Redesigning an antibody against a cyanobacterial regulator

The target is a putative transcriptional regulator from Cyanophyceae, or possibly one domain of it. The binding site is mostly helical, with a few loop residues, and mixes many charged side chains with nonpolar ones.

Target sequence: MANELGISRYHFCRLFQKSMGISPYQYLIKCRIERAKELLLQPHTSIADVALKVGFSNQSHFSKYFKRVVGMTPKEFSS

The binder is an antibody Fv, and its starting sequences are: VH: QVQLQQSGADLVRPGASVKLSCTASGFTFNDDEIHWVKQRPEQGLEWIGRIDPEDGDTKYAPKFQDKATLTADTSSNTAYLQLSSLTSEDTAVYYCGRIGFRDSWGQGTTLTVSS VL: DIVMTQSQKLMSTSVGDRVSITCKASQIVFDNVAWYQQKPGQSPKPLIYLASRRFTGVPDRFTGSGSGTDFTLTINNVQSDDLADYFCLQTGVDPLTFGAGTKLELK

Predicted starting complex, target first:
Amino acid sequence: MANELGISRYHFCRLFQKSMGISPYQYLIKCRIERAKELLLQPHTSIADVALKVGFSNQSHFSKYFKRVVGMTPKEFSS
Amino acid sequence: QVQLQQSGADLVRPGASVKLSCTASGFTFNDDEIHWVKQRPEQGLEWIGRIDPEDGDTKYAPKFQDKATLTADTSSNTAYLQLSSLTSEDTAVYYCGRIGFRDSWGQGTTLTVSS
Amino acid sequence: DIVMTQSQKLMSTSVGDRVSITCKASQIVFDNVAWYQQKPGQSPKPLIYLASRRFTGVPDRFTGSGSGTDFTLTINNVQSDDLADYFCLQTGVDPLTFGAGTKLELK
């Protein structure tokens, strides 16, 4: 659905949050990680810049949550 | 060589508790979360929970919240699954493993709960 | 909890065939899906992670596809060694949940 309407994965994720009954904070973290996946596949991206763009205050926390959700570090994912 | 060596088969009585072990070698124990999975023929694979050996942080599936306790001993590179108040429903094979890019599984421990 | 549904419990096939095993998530899990192979008496063996990425050592006749809620493991040119149970797993939302499995057997 999201791809058919031209809506980004992150934007769709936030719209979907409204219909779910889970913690807003936990769901937001998952949405940020999905956005990060998209950004990490673009050329000329740094992990630090992606962390900031998706709303993490530091790269260390970003990398920990990314690995937990995705199963690999941001560096491993973008390689 | 990455290995997760699990404790041997165990036969226990209803109402007892058991502690299953999972000893890691060939990777840095503190780097990856250890997951535990229950397998029964008719129920399939069920995720019990995970533990981060670095700080002991745990997450449990709601079904196992009052049944299972996960611990880790970084000095022995060993993760533990403790199951309490055993019933016949706890008869299963239990796996420990890493999930994700570095996926690896132990050989499984068969637990039989019988009168 | 996210339910992962494998609608086919048993699939009969022949060596050389193409087989597609499906898995449907009850909620969007993006590409956070893995596929496992399990033979009797053995622990699960990883095949695919992130919906389409093969683990090292997995033959390229195994391919994963899909995103969102609908996922497929395709086995091209089925070999006798491929006869096993196949499970999907979603890893995006706690608790992690497995599909019930699809058994692949020879006709």

Numbering runs sequentially along each chain. Antibody residues are always labelled VH or VL, and residues without a label belong to the target. Every structure and every effect on binding described here is calculated, not measured. Each trial is compared with the working design, the best one up to that point.

Trial 1. Replacing VH Asp57 with Gln leaves predicted affinity about the same. The aspartate, in CDR-H2, only grazes Arg68, and the glutamine makes no lasting contact. This peripheral charge seems to contribute little, and the starting sequence remains the working design.

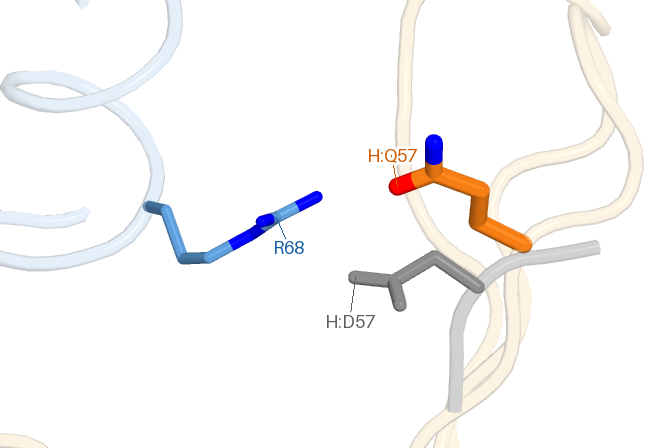
VH Asp57 to Gln near Arg68, with the old side chain in gray, the new one in orange and the target in blue. These views use one predicted model apiece and draw its polar contacts as dashes; the text goes by what most predictions agree on, which may be fewer bonds.

Trial 2. VH Arg102 to His, together with VL Gly92 to Asp, is predicted to boost binding. In CDR-H3, the arginine forms a salt bridge with Glu76 but sits near the like charge of Lys67. Histidine hydrogen-bonds to Glu76 without that likely repulsion. In CDR-L3, the glycine's backbone hydrogen bond to Lys30 gives way to a salt bridge from the aspartate, despite nearby Glu34. VL Thr91 also gains a hydrogen bond to the Val69 backbone. Either replacement could be responsible, and both are kept.

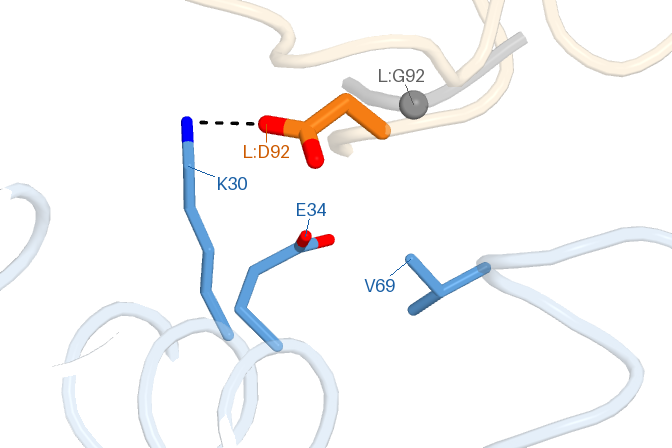
VL Gly92 to Asp, with Lys30, Glu34 and Val69.

Trial 3. With VH Arg50 to Trp and VH His102 to Tyr, the design scores far below the working design. No reliable model of the complex emerges. The arginine had rested against Arg68 despite their shared charge, and the histidine had bonded to Glu76. The larger rings may not fit, though the blame cannot be divided. Both are dropped.

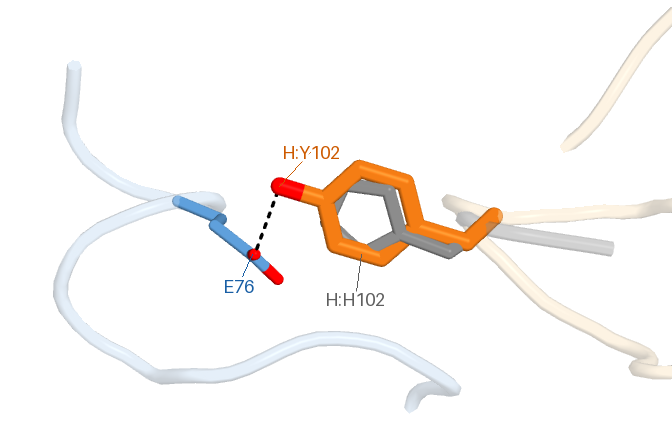
VH His102 to Tyr, with Glu76.

Trial 4. Changing VH Glu33 to Gly is expected to reduce affinity. This CDR-H1 glutamate lies along Arg68 and forms a salt bridge with it, while the variant's placement on the target is uncertain. Glycine offers neither charge nor side-chain surface, which probably explains the loss. The glutamate stays.

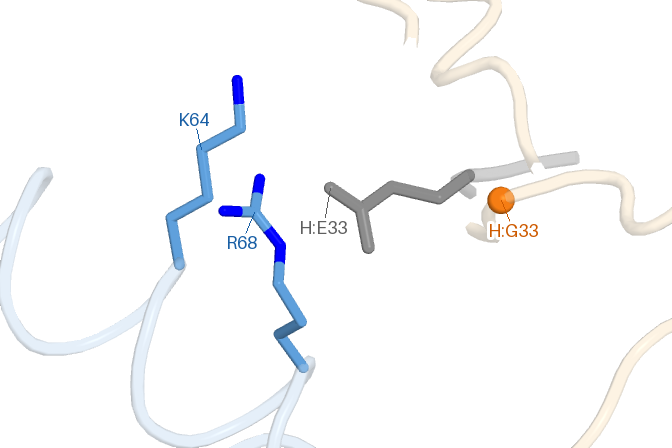
VH Glu33 to Gly, with Lys64 and Arg68.

Trial 5. Predicted affinity falls sharply with VH Phe101 to Thr and VL Asp31 to Gln. The phenylalanine had covered Met72 and Glu76 while bonding backbone to backbone with Gly71. The aspartate, in CDR-L1, had formed salt bridges with Arg9 and Lys37. The variant cannot be positioned with confidence, so losing the ring, the charge or both may be the cause. Neither replacement is kept.

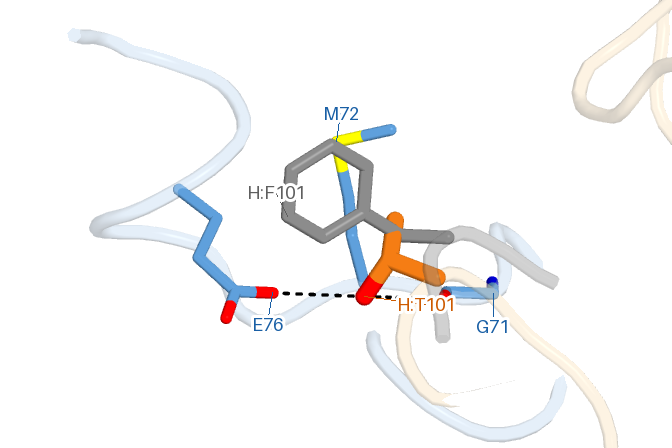
VH Phe101 to Thr, with Gly71, Met72 and Glu76.

Trial 6. VL Asp31 to Met, made alone, is predicted to diminish binding greatly. Again there is no trustworthy complex to inspect. Methionine, like glutamine, is uncharged and cannot pair with Arg9 or Lys37. The aspartate's salt bridges appear to outweigh any repulsion from nearby Glu34, and it is retained.

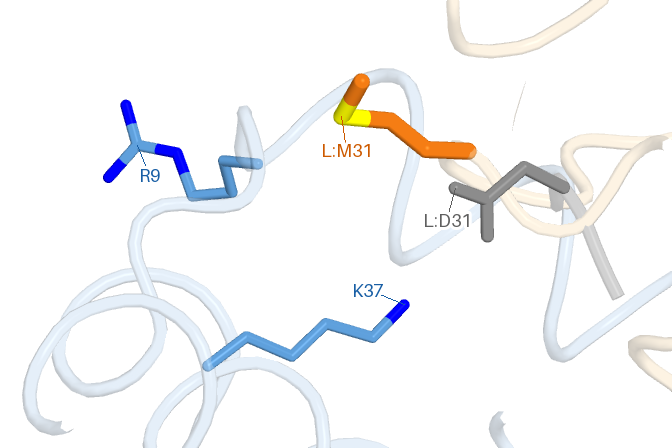
VL Asp31 to Met, with Arg9 and Lys37.

Trial 7. The variant with VH Glu33 to Asp and VL Leu96 to Tyr is predicted to bind more tightly. The shorter acid keeps the salt bridge with Arg68 but no longer lies along it. The leucine, in CDR-L3, had no consistent contact, whereas tyrosine reaches the Arg68 backbone with a hydrogen bond. VL Gln27 also settles against Met20. The added bond is a plausible contributor, but the replacements are tested together, and both join the working design.

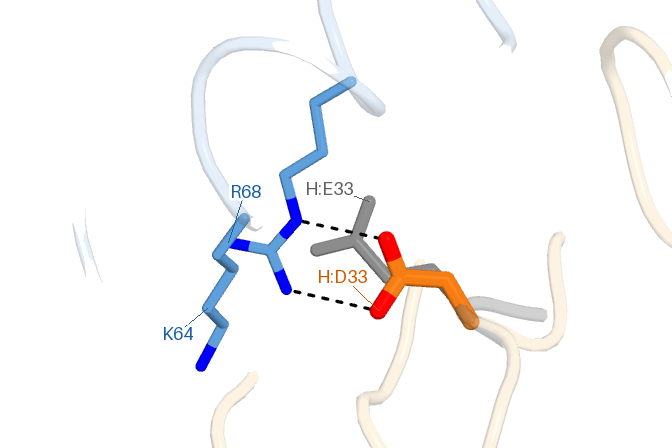
VH Glu33 to Asp, with Lys64 and Arg68.

Trial 8. VH Asp33 to Glu, paired with VL Tyr96 to Ala, scores below the working design. Glutamate keeps the salt bridge and regains its close fit along Arg68, but alanine is too short to reach that residue's backbone. This points toward the tyrosine as the useful part of the previous trial, without isolating it. Both replacements are discarded.

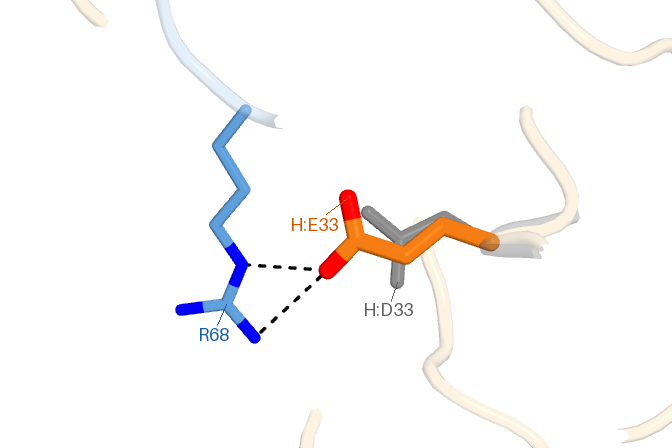
VH Asp33 to Glu beside Arg68, with the old binder overlaid on the new pose.

Trial 9. Combining VL Asn32 to Phe with VL Asp92 to Gly is expected to reduce affinity substantially. The asparagine had hydrogen-bonded to Glu34 and Lys37 and touched Val69, while the aspartate had paired with Lys30. No dependable binding arrangement is found. Neither new side chain can make those polar contacts, and the ring may also crowd the site. The working design is unchanged.

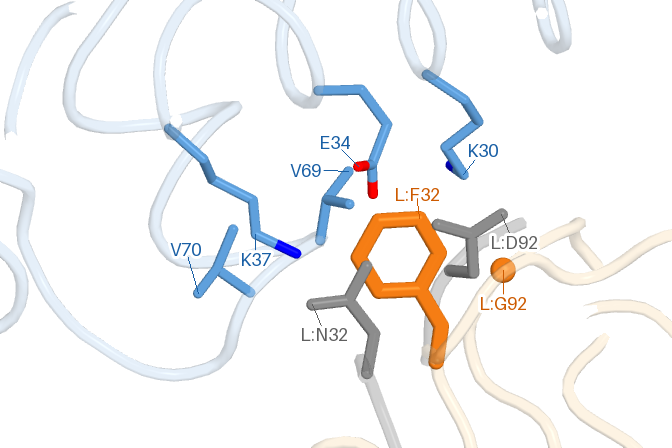
VL Asn32 to Phe and VL Asp92 to Gly, with Lys30, Glu34, Lys37, Val69 and Val70.

Trial 10. Predicted affinity rises with VL Pro95 to Ser. Neither residue holds a contact with the target, so local contacts do not explain the result. In CDR-H2, VH Asp52 gains a salt bridge with Arg68, and VH Glu54 gains one with Lys64 as VH Asp57 loses its own. Removing proline's backbone constraint may let the antibody sit a little differently. The serine is carried forward.

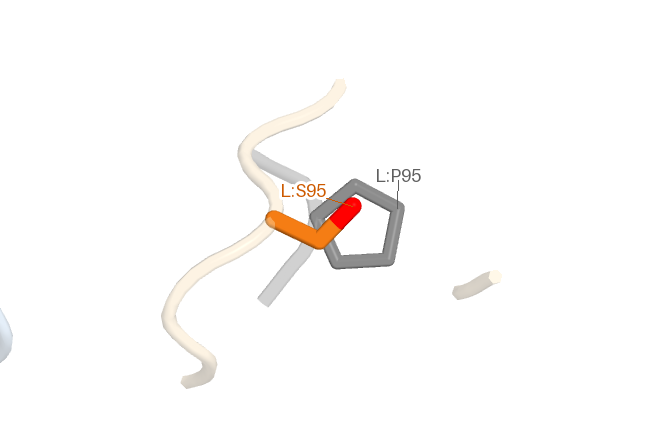
VL Pro95 to Ser, with no target residue close enough to be drawn.

Trial 11. VH Asp52 to Thr and VL Thr91 to Gly together are predicted to bind much more weakly. The aspartate's salt bridges with Lys64 and Arg68 shrink to a hydrogen bond with Arg68, and glycine loses the bond to the Val69 backbone. VH Glu54 also lets go of Lys64, and VL Asn32 of Val69. VL Asp31 regains a salt bridge with Arg9, evidently too little to compensate. The pair is rejected.

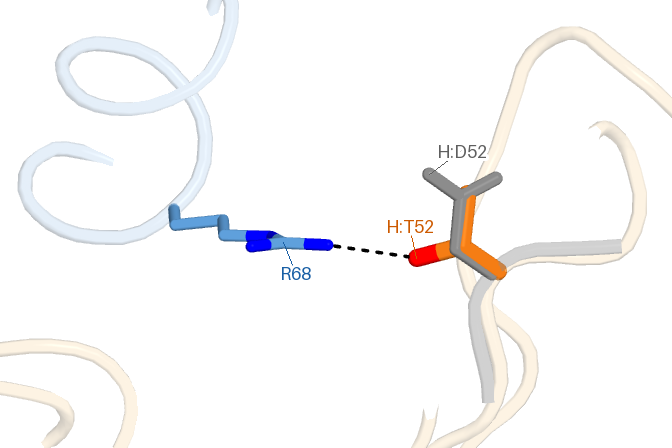
VH Asp52 to Thr beside Arg68, with the old binder overlaid on the new pose.

Trial 12. With VL Phe30 to Ile and VL Leu50 to Phe, predicted affinity drops steeply. Isoleucine keeps the contact with Glu34 but loses Lys30. The new CDR-L2 phenylalanine touches Lys37 as well as the leucine's partners, Val70 and Phe77. Contacts with Phe16, Arg9 and Arg68 appear elsewhere, while VH Asp31 loses its backbone hydrogen bond to Lys67. These shifts do not clearly explain so large a fall, and neither replacement survives.

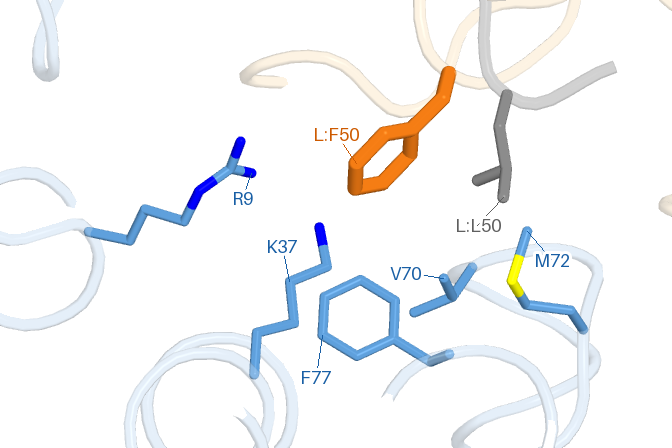
VL Leu50 to Phe, with Arg9, Lys37, Val70, Met72 and Phe77.

Trial 13. VH Phe101 to Tyr plus VL Phe30 to Tyr is expected to enhance affinity. VH Tyr101 preserves the contacts with Gly71, Met72 and Glu76. VL Tyr30 stays against Glu34 but leaves Lys30, and VH Asp33 nestles against Arg68. Neither hydroxyl makes a new hydrogen bond to the target, so the reason is unclear, although a more polar ring may suit these charged surroundings. Both tyrosines enter the working design.

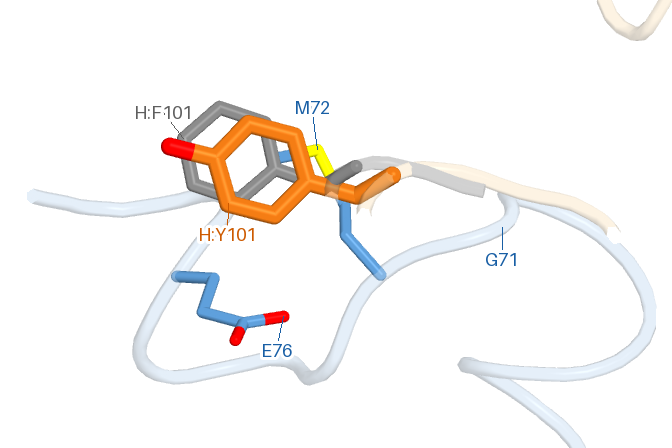
VH Phe101 to Tyr, with Gly71, Met72 and Glu76.

Trial 14. VH His102 to Ser with VL Tyr30 to Phe is predicted to diminish binding. The small serine loses the hydrogen bond to Glu76, while phenylalanine recovers the Lys30 contact. Hydrogen bonds from VH Asp31 to Lys67 and from VL Gln27 to Met20 also disappear, as does the contact between VH Arg50 and Arg68. Either replacement could lie behind this, and both are set aside.

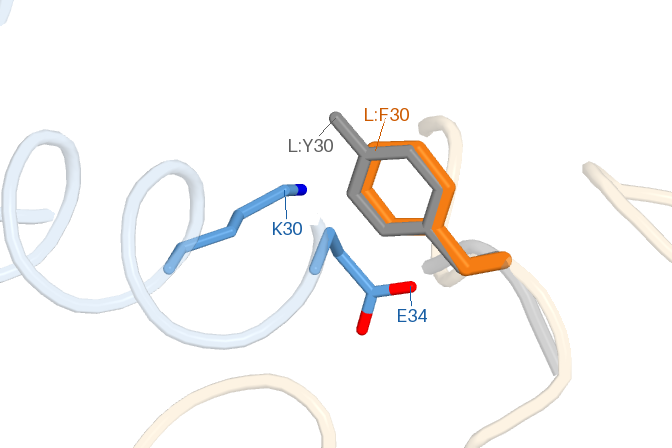
VL Tyr30 to Phe, with Lys30 and Glu34.

Trial 15. The pairing of VL Asn32 to Thr and VL Thr91 to Phe scores far below the working design. Its position on the target is unresolved. The original residues had hydrogen-bonded to Glu34, Lys37 and the Val69 backbone. Threonine may lack the asparagine's reach, and phenylalanine is bulky and has no hydroxyl to offer. The originals stay.

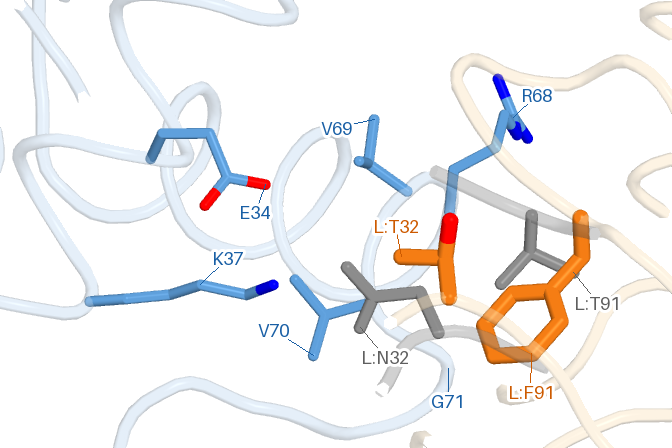
VL Asn32 to Thr and VL Thr91 to Phe, with Glu34, Lys37 and Arg68 through Gly71.

Trial 16. Changing VH Asp55 to Trp and VH Gly100 to Tyr makes predicted affinity fall a long way. Tryptophan gives up the salt bridge with Lys64 and only brushes it. Tyrosine presses on Val70 and Gly71, where glycine had hardly made contact, and neighbouring VH Tyr101 loses its backbone bond to Gly71, suggesting that the added bulk displaces the loop. VH Asp33 and VH Arg50 also loosen from Arg68, although VH Asp57 gains a salt bridge there. Neither replacement is adopted.

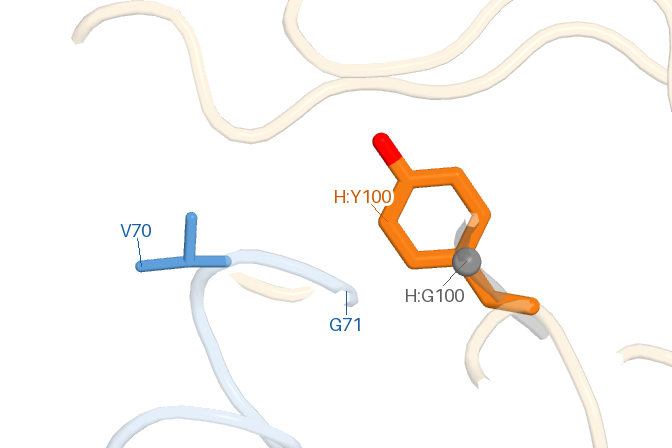
VH Gly100 to Tyr, with Val70 and Gly71.

Trial 17. The design carrying VL Tyr49 to Arg and VL Ser95 to Ala is predicted to bind more weakly. At framework position VL 49, arginine still touches Met72, but a charged side chain may suit methionine less well than a ring. Alanine loses a glancing contact with Gln26. VH Glu54 parts from Lys64 and VH Asp33 loosens from Arg68, while contacts with Gln26, Arg68 and Met72 form elsewhere. No single cause stands out, and the working design stands.

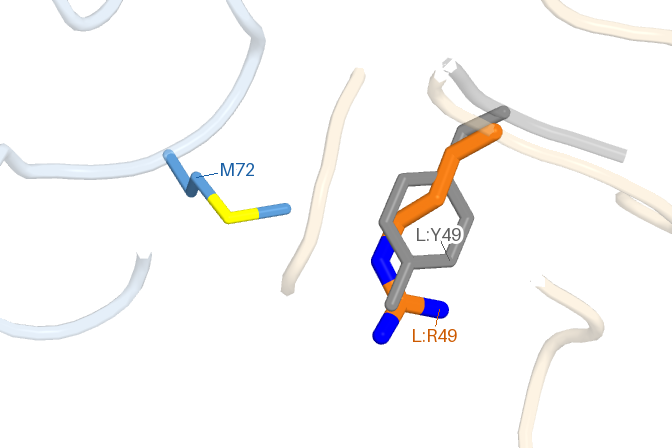
VL Tyr49 to Arg, with Met72.

Trial 18. VH Tyr101 to Phe with VL Ile28 to Val leaves predicted affinity essentially level. Phenylalanine makes the same contacts with Gly71, Met72 and Glu76, and valine preserves the backbone hydrogen bond to Lys30. Unless the effects cancel, the hydroxyl at VH 101 matters little, which hints that VL Tyr30 supplied the gain in trial 13. The replacements are not taken up.

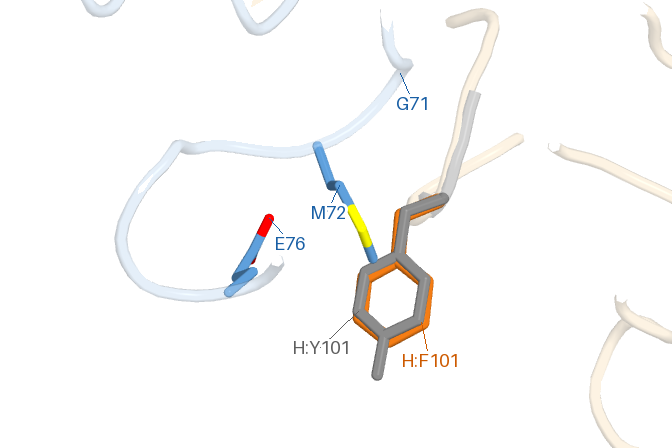
VH Tyr101 to Phe, with Gly71, Met72 and Glu76.

The best design is the one from trial 13, which has a confidently modelled interface and scores far above the start. It carries VH Asp33, VH Tyr101, VH His102, VL Tyr30, VL Asp92, VL Ser95 and VL Tyr96.

Final sequences: VH: QVQLQQSGADLVRPGASVKLSCTASGFTFNDDDIHWVKQRPEQGLEWIGRIDPEDGDTKYAPKFQDKATLTADTSSNTAYLQLSSLTSEDTAVYYCGRIGYHDSWGQGTTLTVSS VL: DIVMTQSQKLMSTSVGDRVSITCKASQIVYDNVAWYQQKPGQSPKPLIYLASRRFTGVPDRFTGSGSGTDFTLTINNVQSDDLADYFCLQTDVDSYTFGAGTKLELK

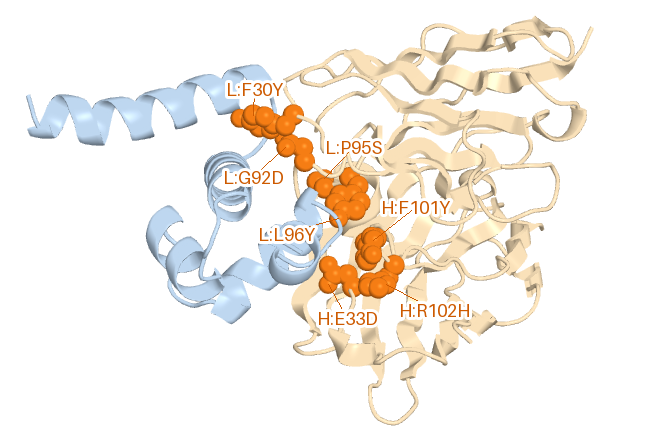
The final complex, with the target in pale blue, the antibody in pale orange and side chains that differ from the start as orange spheres.

Against this target, the predictions favor acids facing the basic residues. VH Asp32 meets Lys67, VH Asp33 and VH Asp52 meet Arg68, and VH Asp52, VH Glu54 and VH Asp55 surround Lys64. VL Asp31 pairs with Lys37, and VL Asp92 with Lys30. Single replacements support the acids at VH 33 and VL 31, while most other preferences rest on paired changes.

The models also favor well-placed hydrogen-bonding groups: VL Asn32 for Glu34 and Lys37, VL Thr91 and VL Tyr96 for the backbone of Val69 and Arg68, and VH His102 for Glu76. Around Val70, Met72 and Phe77, they prefer rings at VH 101 and VL 49 and leucine at VL 50. They also favor tyrosine at VL 30 and serine over proline at VL 95.

The predictions argue against neutralizing the paired acids or trimming side chains that make hydrogen bonds. They also caution against new rings at VH 50, VH 55, VH 100, VL 32, VL 50 and VL 91, although each was tried only alongside another replacement.